Editing a minibinder against acetyltransferase YpeA

An arginine on a helix of acetyltransferase YpeA meets an 82-residue minibinder in three ways: through its charge, its long side chain and its backbone.

Target sequence: MDDLRIRAAGPADLDAVLAFWKVAAEGVSISDDRDGVAGLVARDPGALLLAESAGGGLAGTVIAGFDGWRCHLYRLAVHPELRRRGVGTALLAAAEERFVRLGGRRADAMVLDRNTAAHPAWRAAGYAPERQWSRWVRPLAP

Starting binder sequence: MSEKQLEKLREVLEIIKREGRVEFYNPATGVRIVVPLTPEDVDFEKATIRDRSGGLFHISPDGKIRINPELRKAPNNLEVVR

The two are predicted to dock like this:
């Protein structure tokens, strides 16, 4: 993928992104919430990053979420036919560049423990698990 | 402001006026990112460009575009694609 371009998603991209996540979420169910993603893009125009191939097709996504304090990665997804071609690496680099421009000092991601195939790639990118924490959750809406 | 800073800021501003966006290239990562910008996003006094999210690009005294002004090494340097 020598001619890969990254740009921020706008409102016109939402249908394509939602459809992409249905294809790119192999073995993992991704809850599609159009209103939520639209809200993200409206609140933070640079957060949802799209990697586009030379043919104009969507090669991958990442959400580079900055809440004003902490840097969080979500929805890092690569088209199944384009995996292991550097798309994920490029998206992660772009997300980290965005975090640095915003004054971010540390990025995190939620990686499933059972998704052992992903762990070497995250370690190669400089991420390490922090196993002293657990996530406590409470539903706020029905 | 150095002459190199001023030259780079003028170059970027001309692209913004013509295109409404700038494509930045990071030679250390090979990443090209397209950023929508307006002339008001360029600050000649601070030698910065501020994107819509508030992220800063810095023009250093040597005329380089950096995402962290205290770092001179890759992967911190960006180039403008014309």
């Amino acid at each position: 993928m020598d001619d890969l371009r990254i740009r921020a998603a706008g409102p016109a991209d939402l249908d394509a992104v939602l459809a992409f996540w249905k294809v790119a979420a192999e073995g993992v169910s991704i809850s599609d919430d159009r209103d939520g993603v639209a809200g993200l893009v409206a609140r933070d125009p640079g957060a949802l990053l799209l990697a586009e191939s030379a043919g104009g097709g969507l090669a991958g996504t990442v959400i580079a979420g900055f809440d004003g304090w902490r840097c969080h990665l979500y929805r890092l997804a690569v088209h199944p036919e384009l995996r292991r071609r550097g798309v994920g690496t490029a998206l992660l680099a772009a997300a980290e560049e965005r975090f640095v421009r915003l004054g971010g000092r540390r990025a995190d991601a939620m990686v499933l423990d059972r998704n052992t195939a992903a762990h070497p790639a995250w370690r190669a990118a400089g991420y390490a698990p922090e196993r002293q924490w657990s996530r406590w959750v409470r539903p706020l809406a029905p | 402001m150095s002459e190199k800073q001023l030259e780079k800021l003028r170059e970027v501003l001309e692209i913004i006026k013509r295109e409404g966006r700038v494509e930045f290239y990071n030679p250390a990562t090979g990443v090209r990112i397209v950023v929508p910008l307006t002339p008001e996003d360029v600050d000649f006094e601070k030698a910065t460009i501020r994107d819509r999210s508030g992220g800063l690009f810095h023009i250093s005294p040597d005329g380089k575009i950096r995402i962290n002004p205290e770092l001179r090494k890759a992967p911190n340097n960006l180039e403008v694609v014309r």

That arginine is target R101. Nearby, the binder's second strand pairs with the target strand carrying R5 and I6. Each trial edits the parent, meaning the best design so far. Every structure here, and every gain, loss or lack of change, is a computed estimate rather than a measurement.

1. What do T29F, D51W, S53Y and L78Y do together? Binder T29 rests on target A93, D51 forms a salt bridge with target R101, S53 hydrogen-bonds to target D44, R98 and the G46 backbone, and L78 grazes target E97. The result is a large predicted loss, with no reliable pose. Aromatics may fit poorly at the polar contacts, though no single edit can be blamed.

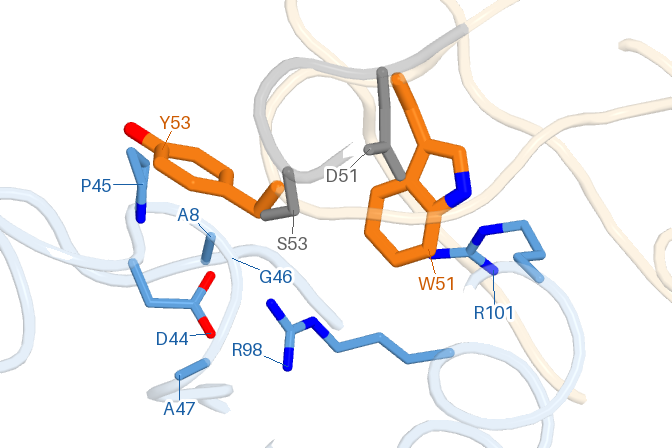
S53Y and D51W on the parent's pose near target D44, R98 and R101, with old side chains gray, new ones orange and target residues blue. Only one of the repeated predictions is pictured each time, with dashes for its possible hydrogen bonds; the text follows the consensus of the predictions, so the two can differ.

2. What about I33F alone, where the binder's isoleucine lies against target I6? Predicted affinity decreases sharply, and the binder cannot be placed with confidence. The ring is probably too bulky for this spot in the strand pairing.

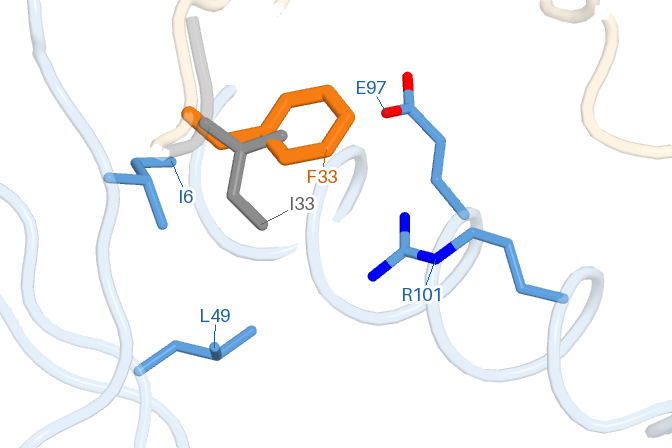
I33F near target I6, L49, E97 and R101.

3. How does I33L fare at that same contact with target I6? Predicted affinity is about the same, so the parent stays. Leucine also lies against I6, plausibly because it matches isoleucine in size and hydrophobicity.

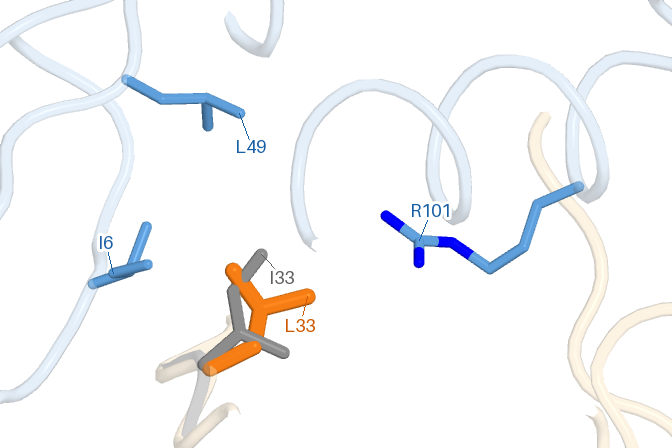
I33L near target I6, L49 and R101.

4. What follows from E23S, given that this first-strand glutamate leans on target R5 and forms a salt bridge with it? The edit is computed to be neutral and is not kept. Serine makes no lasting contact, and binder R32 also stops resting on R5. The salt bridge appears dispensable here.

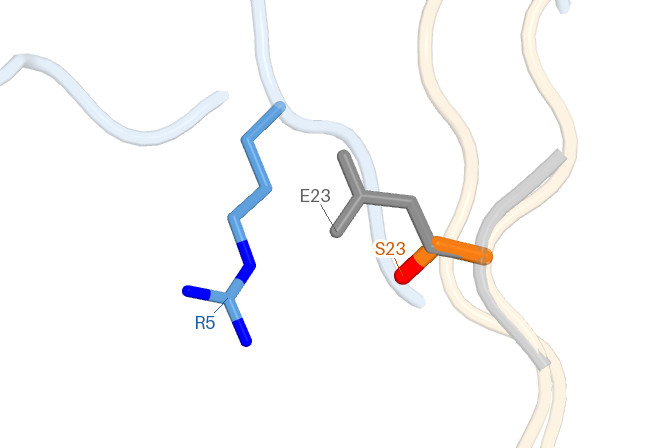
E23S beside target R5.

5. How do F57W, I67L, E70K and K73E work out? Binder F57 sits against target R101 and I67 against target E97, V100 and R101, while the other two make no stable contact. The set brings a predicted gain and becomes the parent. W57 and L67 both meet R101, and L67 keeps E97 but leaves V100. Binder S53 loses its bond to target G46, and K70 and E73 stay off the target. The broader tryptophan ring may cover the arginine better, but its effect is not isolated.

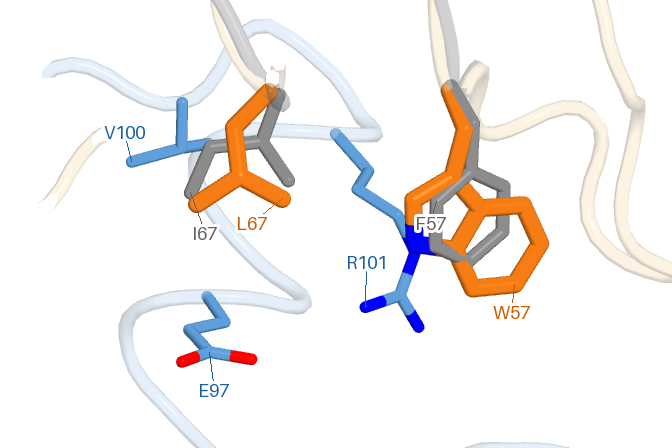
I67L and F57W near target E97, V100 and R101.

6. What happens with V31Y, V34L, S53E and L56Y? Binder V31 nestles against target A90, A93 and A94, and S53 bonds to target D44 and R98. V34 and L56 make backbone hydrogen bonds to target I6 and R101, respectively. This is a far poorer predicted binder, lacking a dependable pose. Tyrosine might crowd the alanines, or glutamate might repel D44.

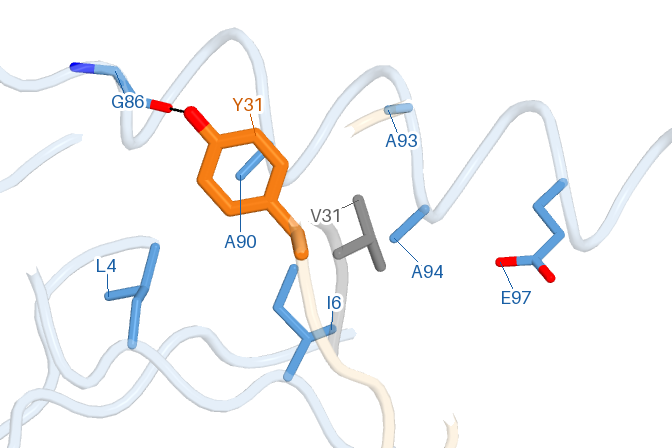
V31Y near target A90, A93 and A94.

7. Where do E23Q, R32W, L56Q and N68S lead? Binder E23 and R32 both touch target R5, the backbones of R32 and L56 bond to target I6 and R101, and N68 brushes target V100. The set is expected to reduce affinity greatly. Those backbone bonds survive, Q23 hydrogen-bonds to R5 and W32 rests on it. However, binder I33 shifts from target I6 to A94, and V31 loses target A93, so disturbed strand packing may be responsible.

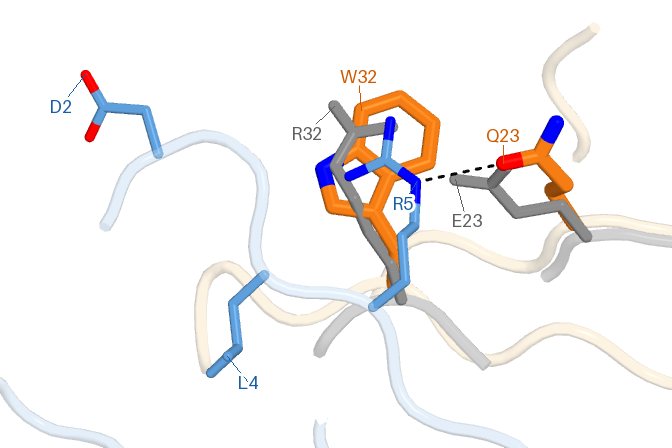
R32W and E23Q near target D2, L4 and R5.

8. What comes of N26V, I33F, G55A and W57F? Binder N26 hydrogen-bonds to target E97, I33 meets target I6, G55 skims target R101 and L102, and W57 covers R101. Predicted affinity falls steeply, and no trustworthy pose emerges. I33F is a likely contributor, having been unfavorable alone, though valine also cannot make asparagine's side-chain hydrogen bond.

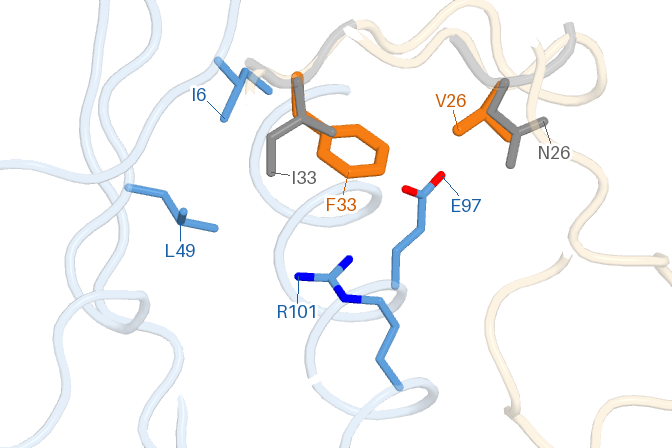
I33F and N26V on the parent's pose near target I6 and E97.

9. Does A74P matter, at a binder loop position with no lasting target contact? Predicted affinity hardly moves, and the parent stays. Proline makes no contact either, so the loop seems simply to tolerate it.

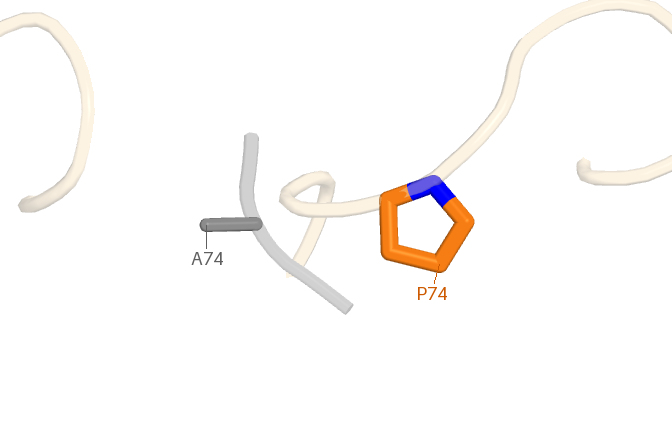
A74P, with no target residue close enough to draw.

10. And V34M, where the binder's backbone bonds to target I6? The computed effect is neutral, and valine is retained. Methionine preserves the bond, as one might expect of a contact made by the main chain.

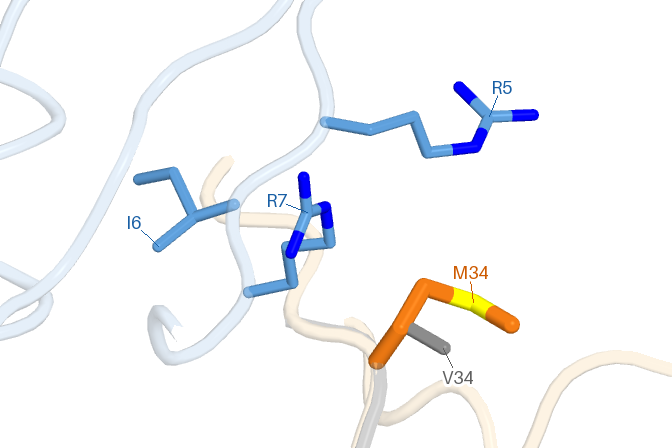
V34M near target R5, I6 and R7.

11. What does I33L do in the current parent, where isoleucine still touches target I6? This time it is computed to be favorable and is carried forward. Leucine meets the same residue, so the contacts do not explain the difference from trial 3. The edits from trial 5 may have altered its surroundings.

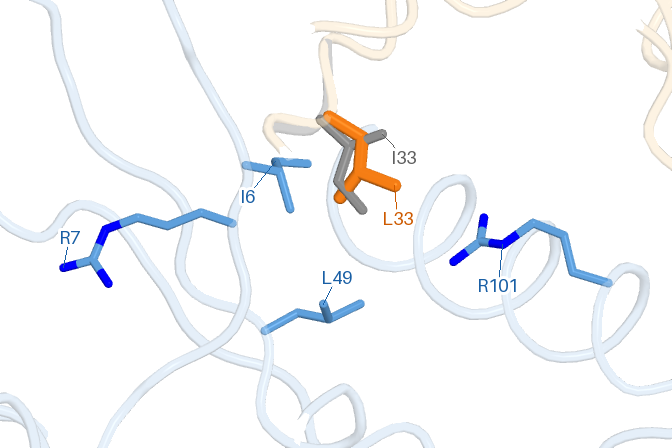
I33L near target I6, R7, L49 and R101.

12. How is G54Y received, where the binder's fourth strand lightly touches target L102? It gives a large predicted loss and leaves the pose uncertain. There may be no room for a ring, or the backbone may need glycine's flexibility.

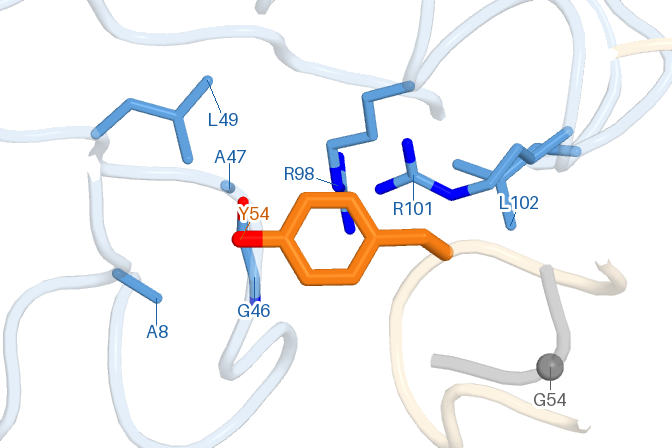
G54Y on the parent's pose near target R98, R101 and L102.

13. What is the effect of N68D, at a binder loop residue that just reaches target V100? Predicted affinity decreases. Aspartate keeps the same faint contact, although a charge beside a hydrophobic residue could be costly.

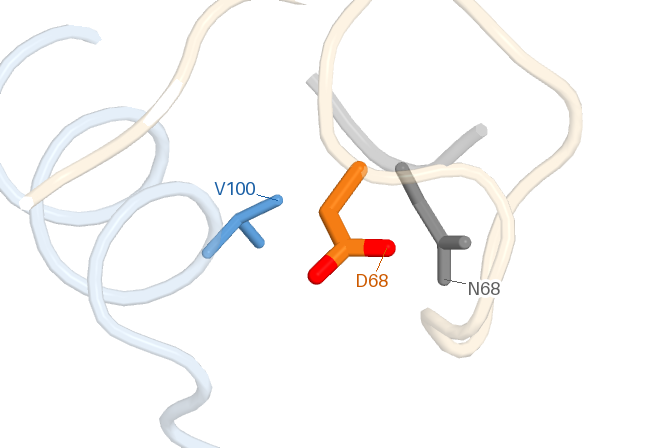
N68D beside target V100.

14. What if E23Y replaces the binder glutamate that pairs with target R5? The edit is computed to be strongly unfavorable, even though tyrosine lies against R5 and hydrogen-bonds to it. Since serine was tolerated in an earlier parent, the ring's bulk is a likelier cause than the missing charge.

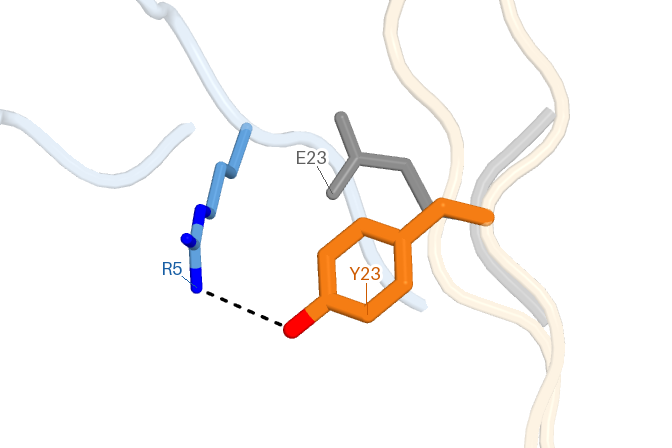
E23Y beside target R5.

15. What do V35E, D41S, A47G and N77I change, when none of these binder residues steadily touches the target? Together they are expected to enhance affinity, and all four enter the parent. The new residues make no steady contact either, so the interface offers no explanation. An effect on the binder's own fold is possible.

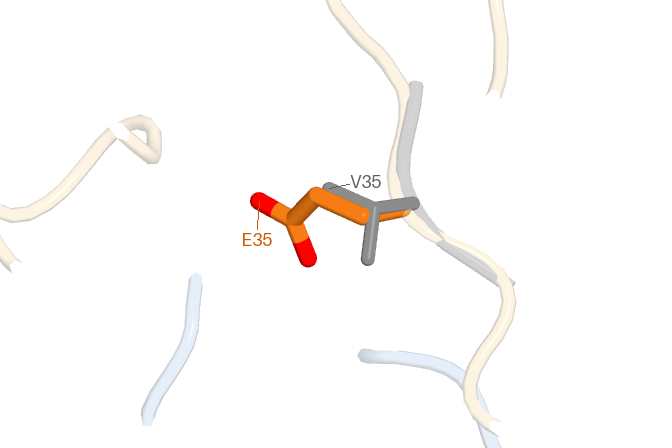
V35E, with no target residue within drawing range.

16. How does N68V compare with the asparagine that brushes target V100? It yields a poorer predicted binder. Valine still only grazes V100, while binder T29 gains a hydrogen bond to target E97. With both charged and hydrophobic replacements unfavorable, asparagine may be helping to shape the loop.

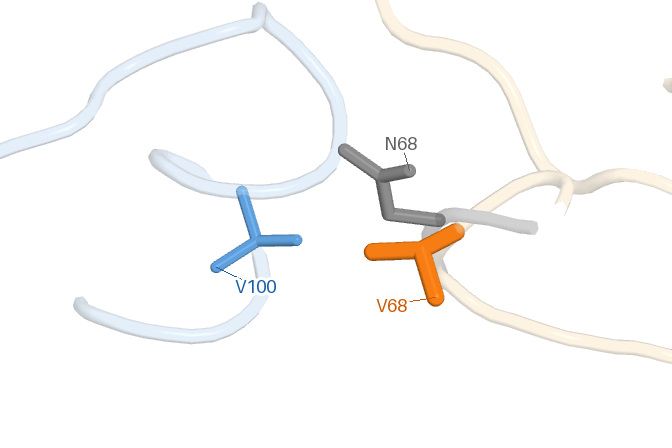
N68V beside target V100.

17. What results from E23S, N26R, R52Q and S53E? Binder E23 pairs with target R5, N26 bonds to target E97, R52 rests on target P45, and S53 bonds to target D44 and R98. The predicted loss is large, with no convincing pose. S53E also appears in trial 6, making it a suspect, but it is never tested alone.

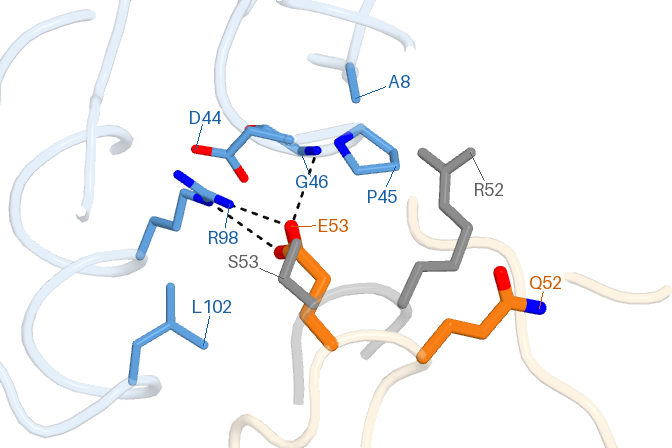
S53E and R52Q near target D44, P45 and R98.

18. How about E23I, S53D, L56G and L67F? Binder E23 engages target R5, S53 bridges target D44 and R98, L56 bonds to the target R101 backbone, and L67 touches target E97 and R101. Predicted affinity decreases greatly. D53 gains a salt bridge to R98 but sits near the like-charged D44, while G56 loses the backbone bond and I23 scarcely reaches R5. These costs may outweigh the contact F67 adds with target V100.

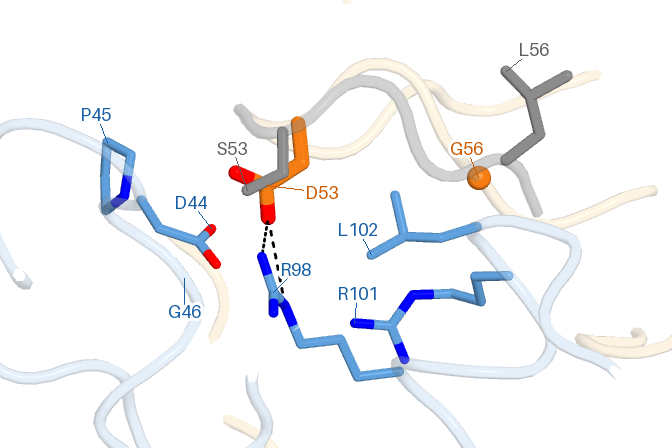
S53D and L56G near target D44, R98 and R101.

19. What do V31M, R32Y, L56E and L67E bring? Binder V31 touches target A90, A93, A94 and E97, and R32 meets target R5 and I6. L56 bonds to target R101, and L67 lies against target E97 and R101. This is a much poorer predicted binder. M31 now rests on target L4 and A90, Y32 adds target D3 and L4, E56 keeps its backbone bond, and E67 moves to target V100. Methionine may be too long for the alanine patch, and target E97 may repel E67.

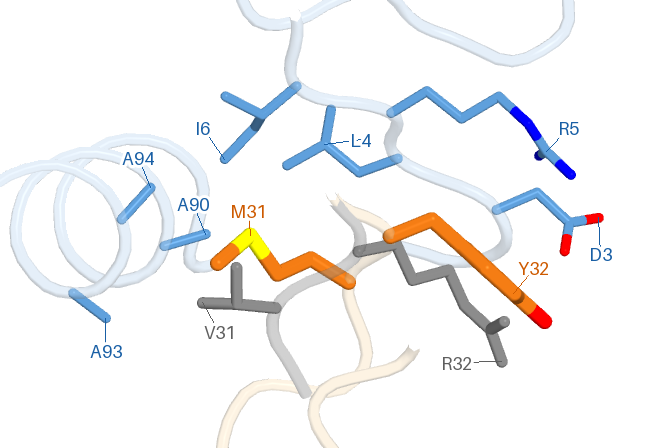
V31M and R32Y near target L4, R5 and A90.

The best design is the parent made in trial 15, a far better predicted binder than the start, with a confidently modelled interface. It carries F57W, I67L, E70K and K73E, then I33L, then V35E, D41S, A47G and N77I.

Final binder sequence: MSEKQLEKLREVLEIIKREGRVEFYNPATGVRLVEPLTPESVDFEKGTIRDRSGGLWHISPDGKIRLNPKLREAPNILEVVR

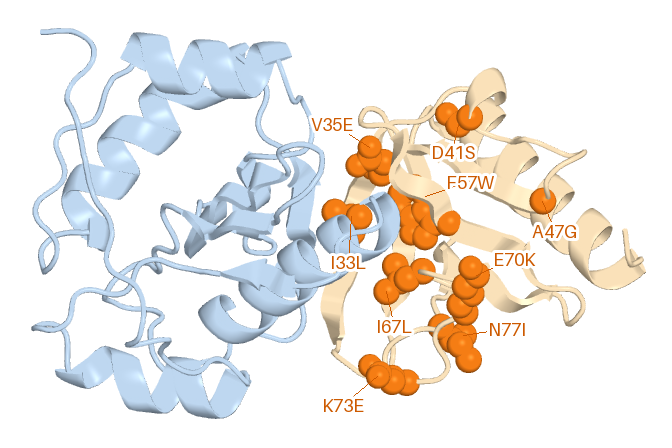
The final complex, with the target pale blue, the binder pale orange and side chains that differ from the start as orange spheres.

The predictions favor a binder strand whose backbone pairs with target I6 at positions 32 and 34, with compact V31 against the target's alanines and leucine, rather than phenylalanine, at 33. Around target R101, they favor an acid at binder position 51, a backbone bond from 56, an aromatic at 57 and an aliphatic side chain at 67. Small polar residues complete the site, with binder N26 bonding to target E97 and S53 to target D44 and R98. Apart from positions 33 and 34, these preferences rest on combined edits.

The predictions also favor keeping binder G54 and N68 and avoiding tyrosine at 23. Less certainly, they argue against bulk at 31 and acids at 53 or 67, where the target already has acidic residues.